The target is Immunity protein 51, from Actinomycetes: MTPLKLVETVPGSFSLLLDAGTTQVDEAVRQLGHEPHGYFWTGIARFLVSTEAASLEGRFSYDPEAGMFCAYGKDRAALEELGALLSAVTRDEDRVRTLVADAQAAGIDLDD

The starting design is a minibinder of 86 residues: RHYSRRDRALYPFLLRFARVDPRGFRRLARRVLAGPPSKDDPATERSLRRNGMADAPAAFEEFKALSPEERVRLARDVYLEAERRQ

Predicted structure:
Amino acid sequence: MTPLKLVETVPGSFSLLLDAGTTQVDEAVRQLGHEPHGYFWTGIARFLVSTEAASLEGRFSYDPEAGMFCAYGKDRAALEELGALLSAVTRDEDRVRTLVADAQAAGIDLDD
Amino acid sequence: RHYSRRDRALYPFLLRFARVDPRGFRRLARRVLAGPPSKDDPATERSLRRNGMADAPAAFEEFKALSPEERVRLARDVYLEAERRQ
């Protein structure tokens, strides 16, 4: 799931992480008027879950910073699925452009 | 569980960091567990200074000088203890 990483922080608890500034789509995000920080990727993740992966609802929590996206919880499978979804977005400029437009139309704050 | 003399000194330092800035510590621990970090970690250094940890520069340098395995073990042990106190 590069560039995302899944770590077991303590037995049975996991964190899905993305360092800001490490994706292939970062420049495309900036060209769309956003900074690709941890809050941006949290907005994208929430939007993806609500519109395309409803089975993930409620199975993890978010703890972002400007420098890092973080989703965490005890449900490893849910975090792996989110990681796969986000990883695919980080490699696809057209996907990012569509997601940003749709998230903004839905009122999601990508600039927090 | 038996710690080296150095680990024994660093455990209280990290646990204090986790208490005074839980988010800053979780950031550090997650980065340590995710793999070898950059040699620089200015966000952690700023957090330590902001929280009045006057011995922080020397202790943090000692932490960074640990082997990757020792860093992971120590960070995980402190993370677990901090979670239990919640």
């Amino acid at each position: 799931m590069t560039p995302l990483k899944l770590v077991e922080t303590v037995p049975g608890s996991f964190s899905l992480l993305l360092d800001a500034g490490t994706t292939q789509v970062d420049e495309a995000v900036r060209q769309l008027g956003h900074e690709p920080h941890g809050y941006f990727w949290t907005g994208i993740a929430r939007f993806l879950v609500s519109t395309e992966a409803a089975s993930l609802e409620g199975r993890f929590s978010y703890d972002p910073e400007a420098g890092m996206f973080c989703a965490y919880g005890k449900d490893r499978a849910a975090l792996e699925e989110l990681g796969a979804l986000l990883s695919a977005v980080t490699r696809d400029e057209d996907r990012v452009r569509t997601l940003v437009a749709d998230a903004q139309a839905a009122g999601i704050d990508l600039d927090d | 569980r038996h710690y080296s003399r150095r680990d024994r000194a660093l455990y209280p330092f990290l646990l204090r960091f986790a208490r005074v800035d839980p988010r800053g510590f979780r950031r550090l621990a997650r980065r340590v567990l995710a793999g070898p970090p950059s040699k620089d970690d200015p966000a952690t250094e700023r957090s330590l200074r902001r929280n009045g940890m006057a011995d922080a520069p020397a202790a943090f340098e000692e932490f960074k000088a640990l082997s990757p395995e020792e860093r992971v073990r120590l960070a995980r042990d402190v993370y677990l203890e901090a979670e239990r106190r919640q």

The site on the target combines strand residues, including K5, V7 through V10, S15, L17, D19, M68 and C70, with a loop carrying D63, P64 and E65. The binder's arginine-rich helix 2 reaches both the strands and this acidic loop, while its helix 5 meets target E8, T9 and V10. Every structure here, and every gain, loss or tie, is estimated by computation rather than measured.

Judge the H2R variant against the start: does predicted binding drop? No, it holds steady. Position 2 lies in a binder loop, where neither histidine nor arginine keeps a lasting contact with the target, so the added charge has no evident partner. The start remains the running best.

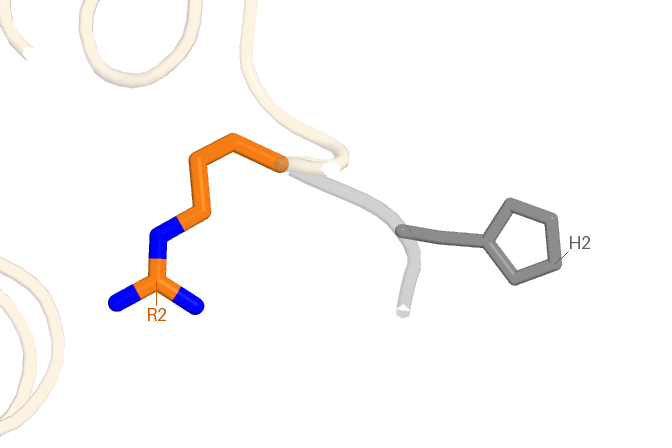
H2R, with the old binder overlaid on the new pose, the old side chain gray and the new one orange; target residues, blue in close-ups, are too distant to appear here. In every panel, a dashed line is a polar contact in that particular model; the discussion ignores those that don't recur across predictions.

Is predicted binding lost with L80F? No, it's preserved. Leucine 80, on the binder's helix 5, rests against target V10. Phenylalanine is also hydrophobic, but its placement is uncertain, so we cannot say whether it does the same job. With nothing gained, leucine stays.

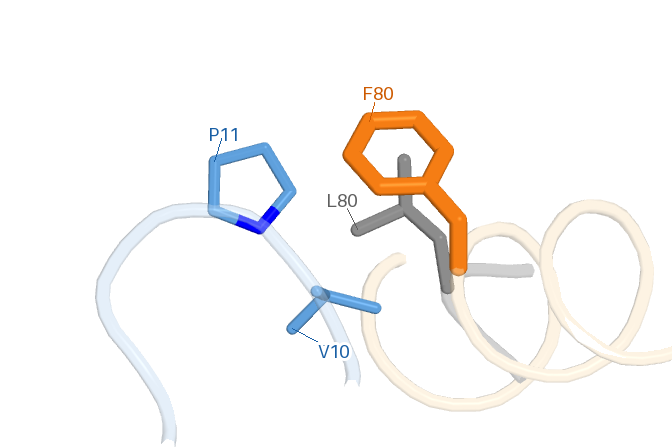
L80F beside target V10 and P11.

Claim: the Y79W variant and the running best bind about equally. True or false? False; the variant is predicted to bind better. Both rings sit on helix 5 against target T9 and V10, and the broader tryptophan may cover them more fully. Elsewhere, binder R23 gains packing against target D63. We carry Y79W forward.

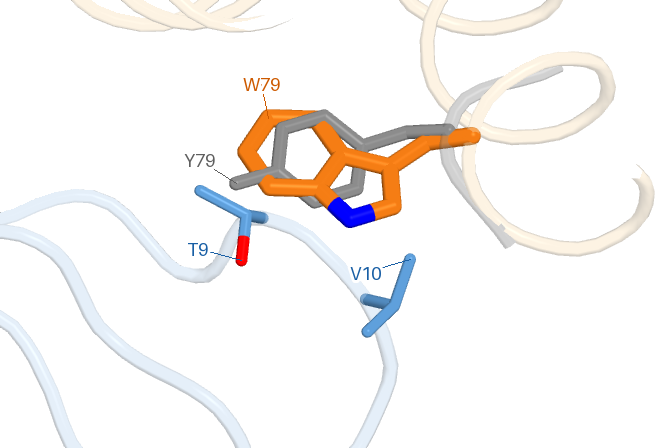
Y79W with target T9 and V10.

Does R30M improve predicted binding, or is it a liability? It's a severe liability. From helix 2, the arginine forms a salt bridge with target D63, hydrogen-bonds to S15 and lies against S15, L17 and C70. Methionine offers a long hydrophobic chain without the charged tip, which probably matters, although the variant cannot be placed reliably.

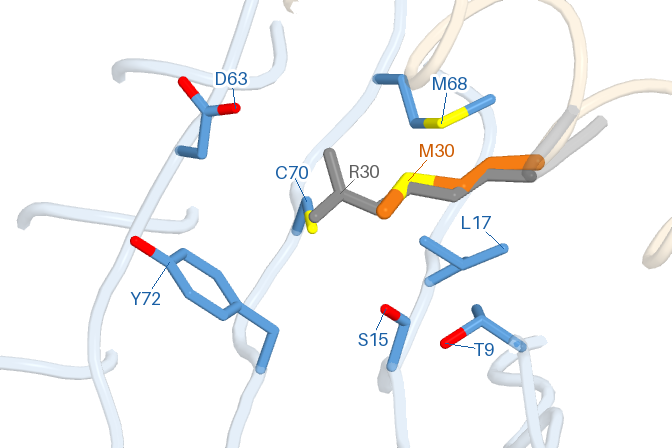
R30M among target residues including S15, L17, D63 and C70.

Now judge R76N: does computed binding drop? Yes, steeply. Arginine 76, on helix 5, hydrogen-bonds to the backbone of target E8 and T9. Asparagine can donate hydrogen bonds too, but it is much shorter and uncharged. It may fail to span the gap, though there is no dependable structure to check.

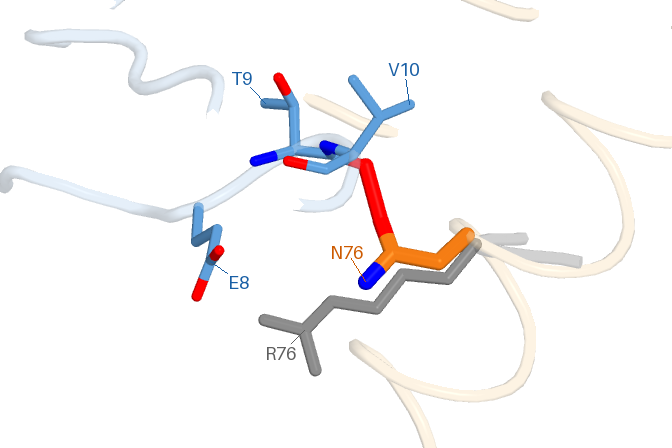
R76N near target E8, T9 and V10.

Is binding lost with R76P? Yes, it is expected to decline sharply. Proline has no donor to replace the arginine's bonds to the target backbone, and it tends to disrupt helices. Either could contribute; how this variant sits is unresolved.

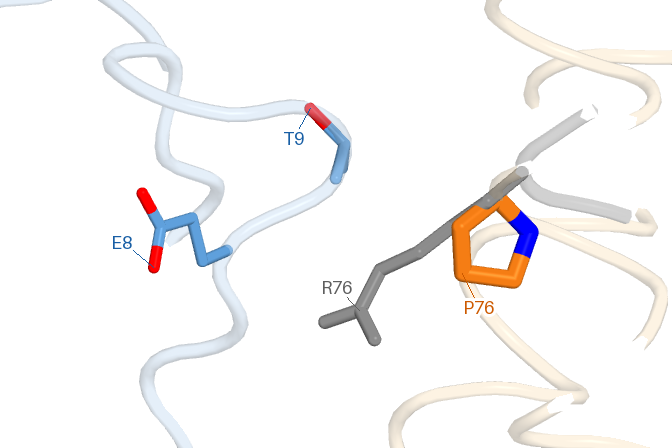
R76P alongside target E8 and T9.

True or false: R30T binds about as well as the running best? False; its modelled binding is far worse. Threonine has a hydroxyl, but seems too short to reach target S15, L17, D63 and C70 together as arginine does, and it cannot form a salt bridge. Its own contacts remain uncertain.

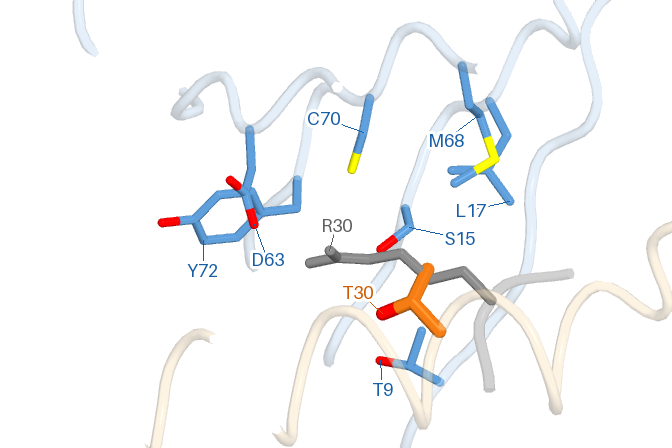
R30T with the target surface around S15, L17, D63 and C70.

Does R26N help, or is it a liability? It's a predicted liability. In the running best, this helix 2 arginine only grazes target D63, and the asparagine has no clear placement, so contacts explain little. Perhaps positive charge near the acidic loop helps even without a close pairing.

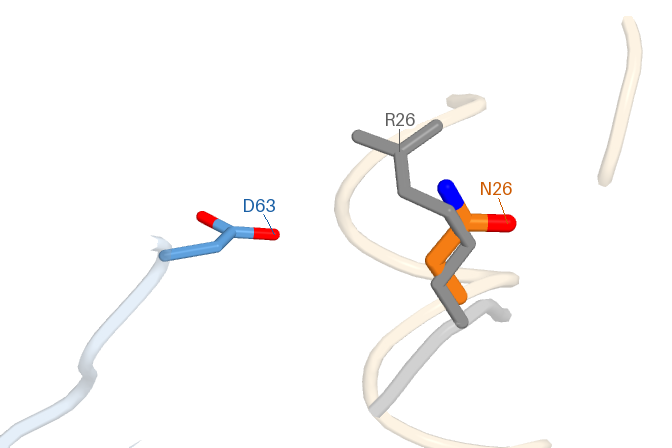
R26N and target D63.

Judge the neighbouring change, R27N: does predicted binding fall? No, it holds level. Arginine 27 leans on target E65 and forms a salt bridge with it. Asparagine hydrogen-bonds to that glutamate and touches both it and target M68, apparently a fair exchange. The running best keeps its arginine.

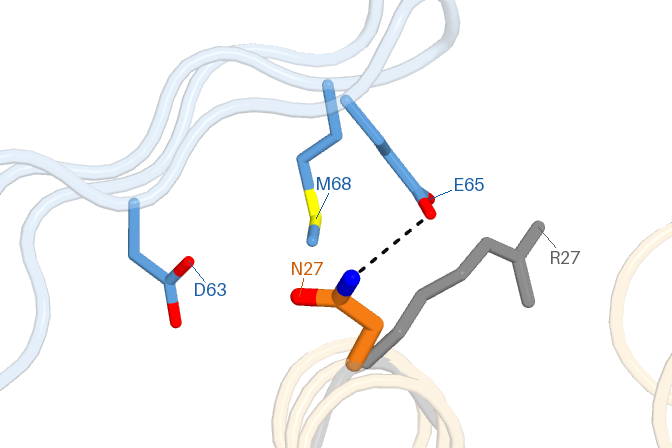
R27N near target D63, E65 and M68.

Is computed binding lost with L33I? No, it's gained. On helix 2, both isomers nestle against target V7 and T9, and binder A34 actually loses a backbone hydrogen bond to target K5. The contacts alone do not explain the gain; isoleucine, branching closer to the backbone, may fit the surface more snugly. L33I joins Y79W in the running best.

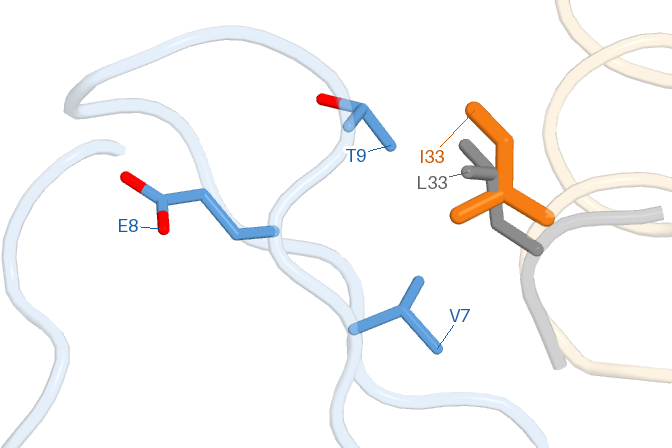
L33I beside target V7, E8 and T9.

Claim: L80I and the running best bind about equally. True or false? True, as predicted in this round. Isoleucine keeps the leucine's contact with target V10. The same swap helps at position 33, so position 80 seems less particular about shape. Leucine is retained.

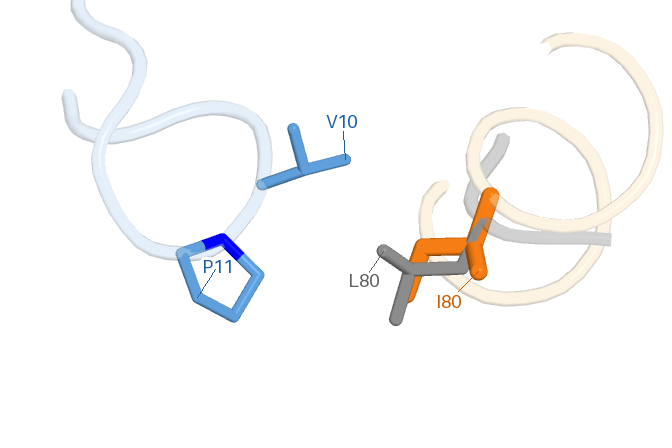
L80I with target V10 and P11.

Is R30Y an improvement or a liability? A major liability for predicted binding. Tyrosine brings bulk and a hydroxyl, which might seem suited to target L17 and S15, yet no trustworthy arrangement emerges. Like methionine and threonine, it lacks a charge for target D63, suggesting that this position needs arginine's combination of reach, charge and hydrogen bonding.

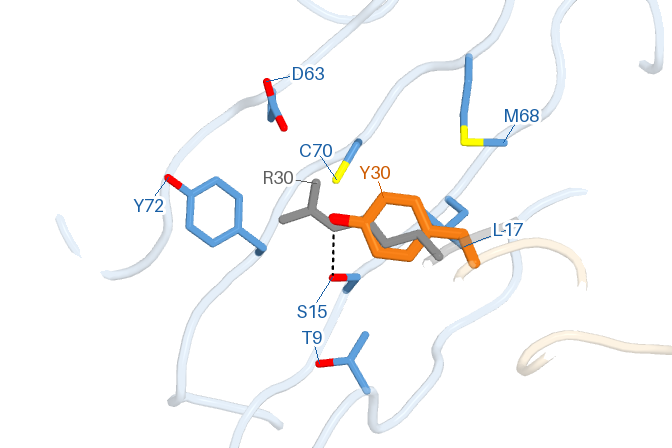
R30Y amid target residues including S15, L17, D63 and C70.

Judge R76M: does modelled binding drop? Yes, it drops. Arginine bonds to the backbone of target E8 and T9 and rests on T9, whereas methionine merely brushes E8, T9 and V10. Binder R27 gains a hydrogen bond to the backbone of target P64, evidently without making up the difference. Length without a hydrogen-bonding tip appears insufficient.

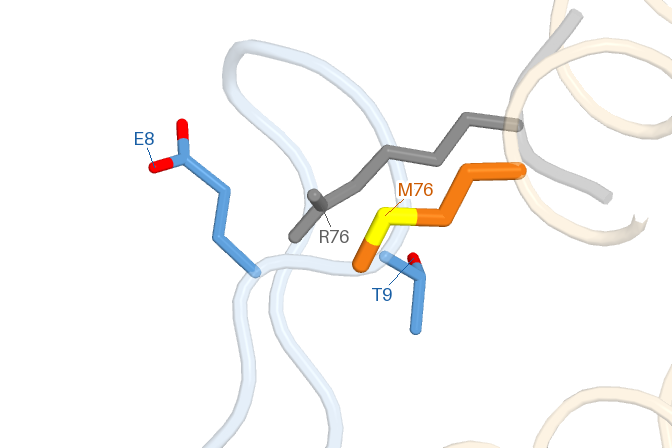
R76M next to target E8 and T9.

Is binding lost with W79V? Yes, predicted binding declines. Tryptophan covers target T9 and V10, while the small valine reaches only V10. The lost coverage likely outweighs two new contacts from binder R27, a salt bridge to target D63 and a hydrogen bond to the P64 backbone. That fits tryptophan's advantage over tyrosine.

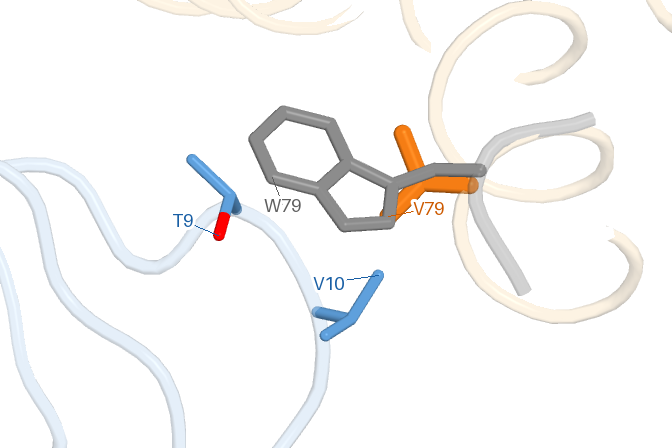
W79V alongside target T9 and V10.

True or false: I33R matches the running best? False; it is expected to bind far worse. Isoleucine gives target V7 and T9 a compact, nonpolar partner. A long, charged arginine is probably hard to accommodate there, though where it would settle is unclear.

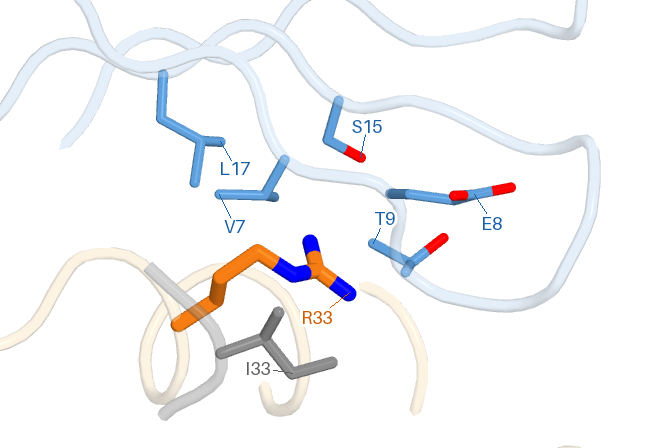
I33R, with the variant overlaid on the earlier pose, near target V7, E8, T9, S15 and L17.

Does A34D improve computed binding, or is it a liability? It's a heavy liability. This helix 2 alanine makes only glancing contact with target K5, V7 and L17. You might expect aspartate to pair with the lysine, but no reliable structure supports that. Crowding a charge against the two hydrophobic residues is a plausible cost.

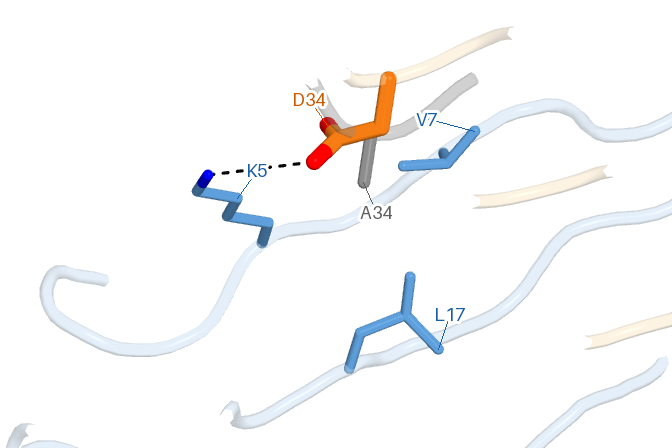
A34D among target K5, V7 and L17.

Judge I33N: does predicted binding drop? Yes, by a wide margin. Asparagine keeps the contact with target V7 but loses T9, and binder R76 loses its bonds to the E8 and T9 backbone. New links from binder R27 to target D63 and P64, and from binder A34 to target K5, do not rescue it. A hydrophobic residue at 33 may therefore help seat helix 5 as well.

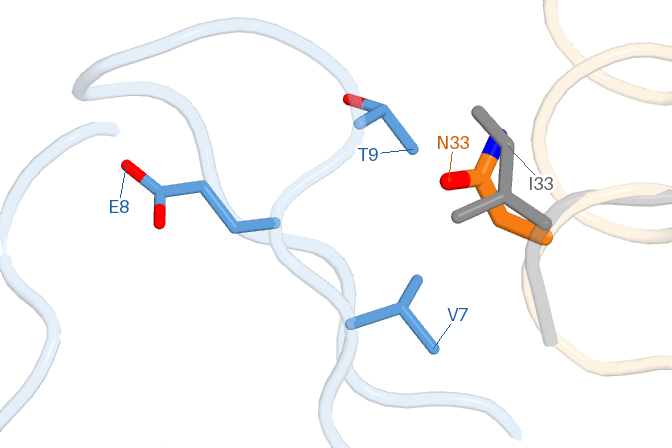
I33N with target V7, E8 and T9.

Is predicted binding lost with P36L? No, it's gained, and greatly. Proline, in a binder loop, has no persistent target contact, whereas leucine lies against target K5 and D19. Binder K39 now forms a salt bridge with target D19 and a hydrogen bond to the G67 backbone, and the backbone of binder A34 regains its bond to target K5. Replacing the rigid proline may let the whole loop settle onto the target. P36L is carried forward.

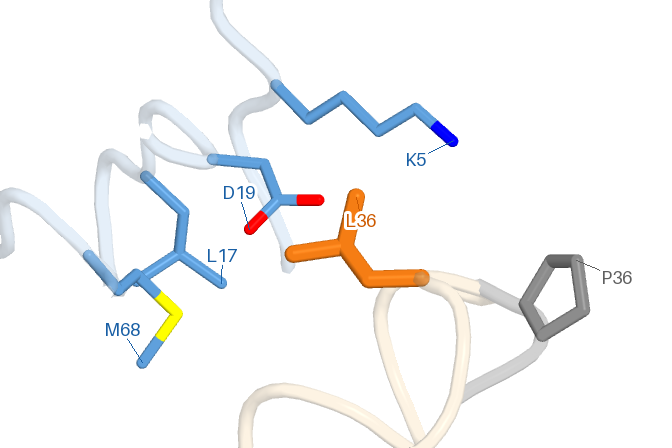
P36L, with the old binder overlaid on the new pose, near target K5, L17, D19 and M68.

Claim: L36W and the running best bind about equally. True or false? True; their computed binding is similar. Tryptophan gives up target K5, keeps D19 and adds L17, L18 and M68. Meanwhile, binder R30 gains contact with target M68 as binder R31 loses it. These exchanges seem to cancel, and leucine stays.

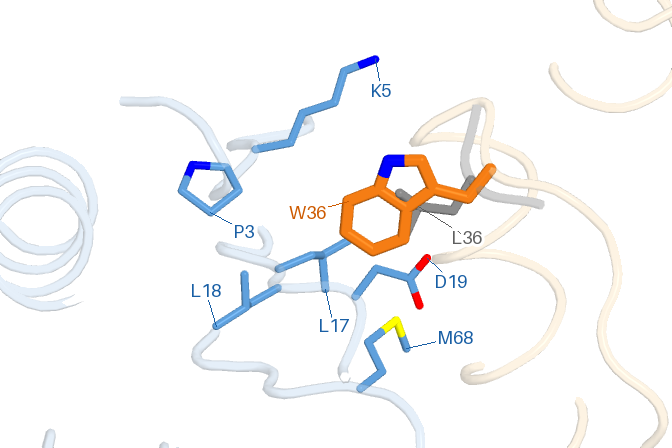
L36W among target P3, K5, L17, L18, D19 and M68.

The best design overall is L33I+P36L+Y79W, with a confidently modelled interface and far better predicted binding than the start: RHYSRRDRALYPFLLRFARVDPRGFRRLARRVIAGLPSKDDPATERSLRRNGMADAPAAFEEFKALSPEERVRLARDVWLEAERRQ

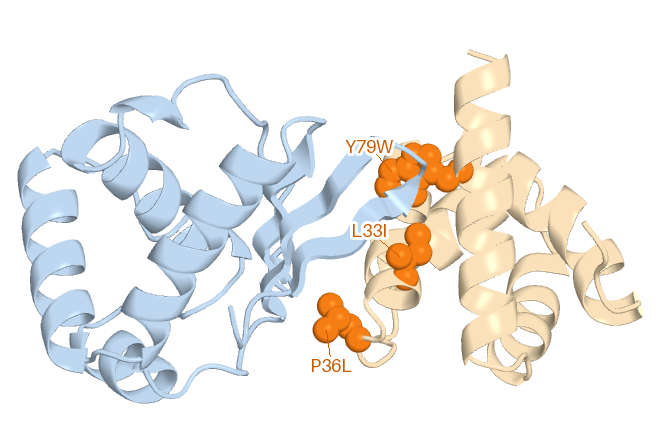
The final complex, with the target pale blue, the binder pale orange and the side chains that differ from the start as orange spheres.

So what does this target want from a binder? The predictions favor arginine at 30, joining target D63 to the strand surface at S15, L17 and C70, and arginine at 76, reaching the backbone of target E8 and T9. Around these, binder R23 and R26 pair with target D63, and binder R31 and K39 with target D19, though of those four only R26 is tested, and it does better than asparagine.

They also favor well-fitted hydrophobic side chains: isoleucine at 33 against target V7 and T9, tryptophan at 79 across T9 and V10, and leucine or tryptophan at 36 beside D19. There is latitude at binder position 27, which accepts asparagine, and at 80, which accepts isoleucine or phenylalanine. The choices to avoid, by these estimates, are neutral replacements for the arginines at 26, 30 and 76, a polar or charged residue at 33, aspartate at 34, proline at 36 and a small side chain at 79.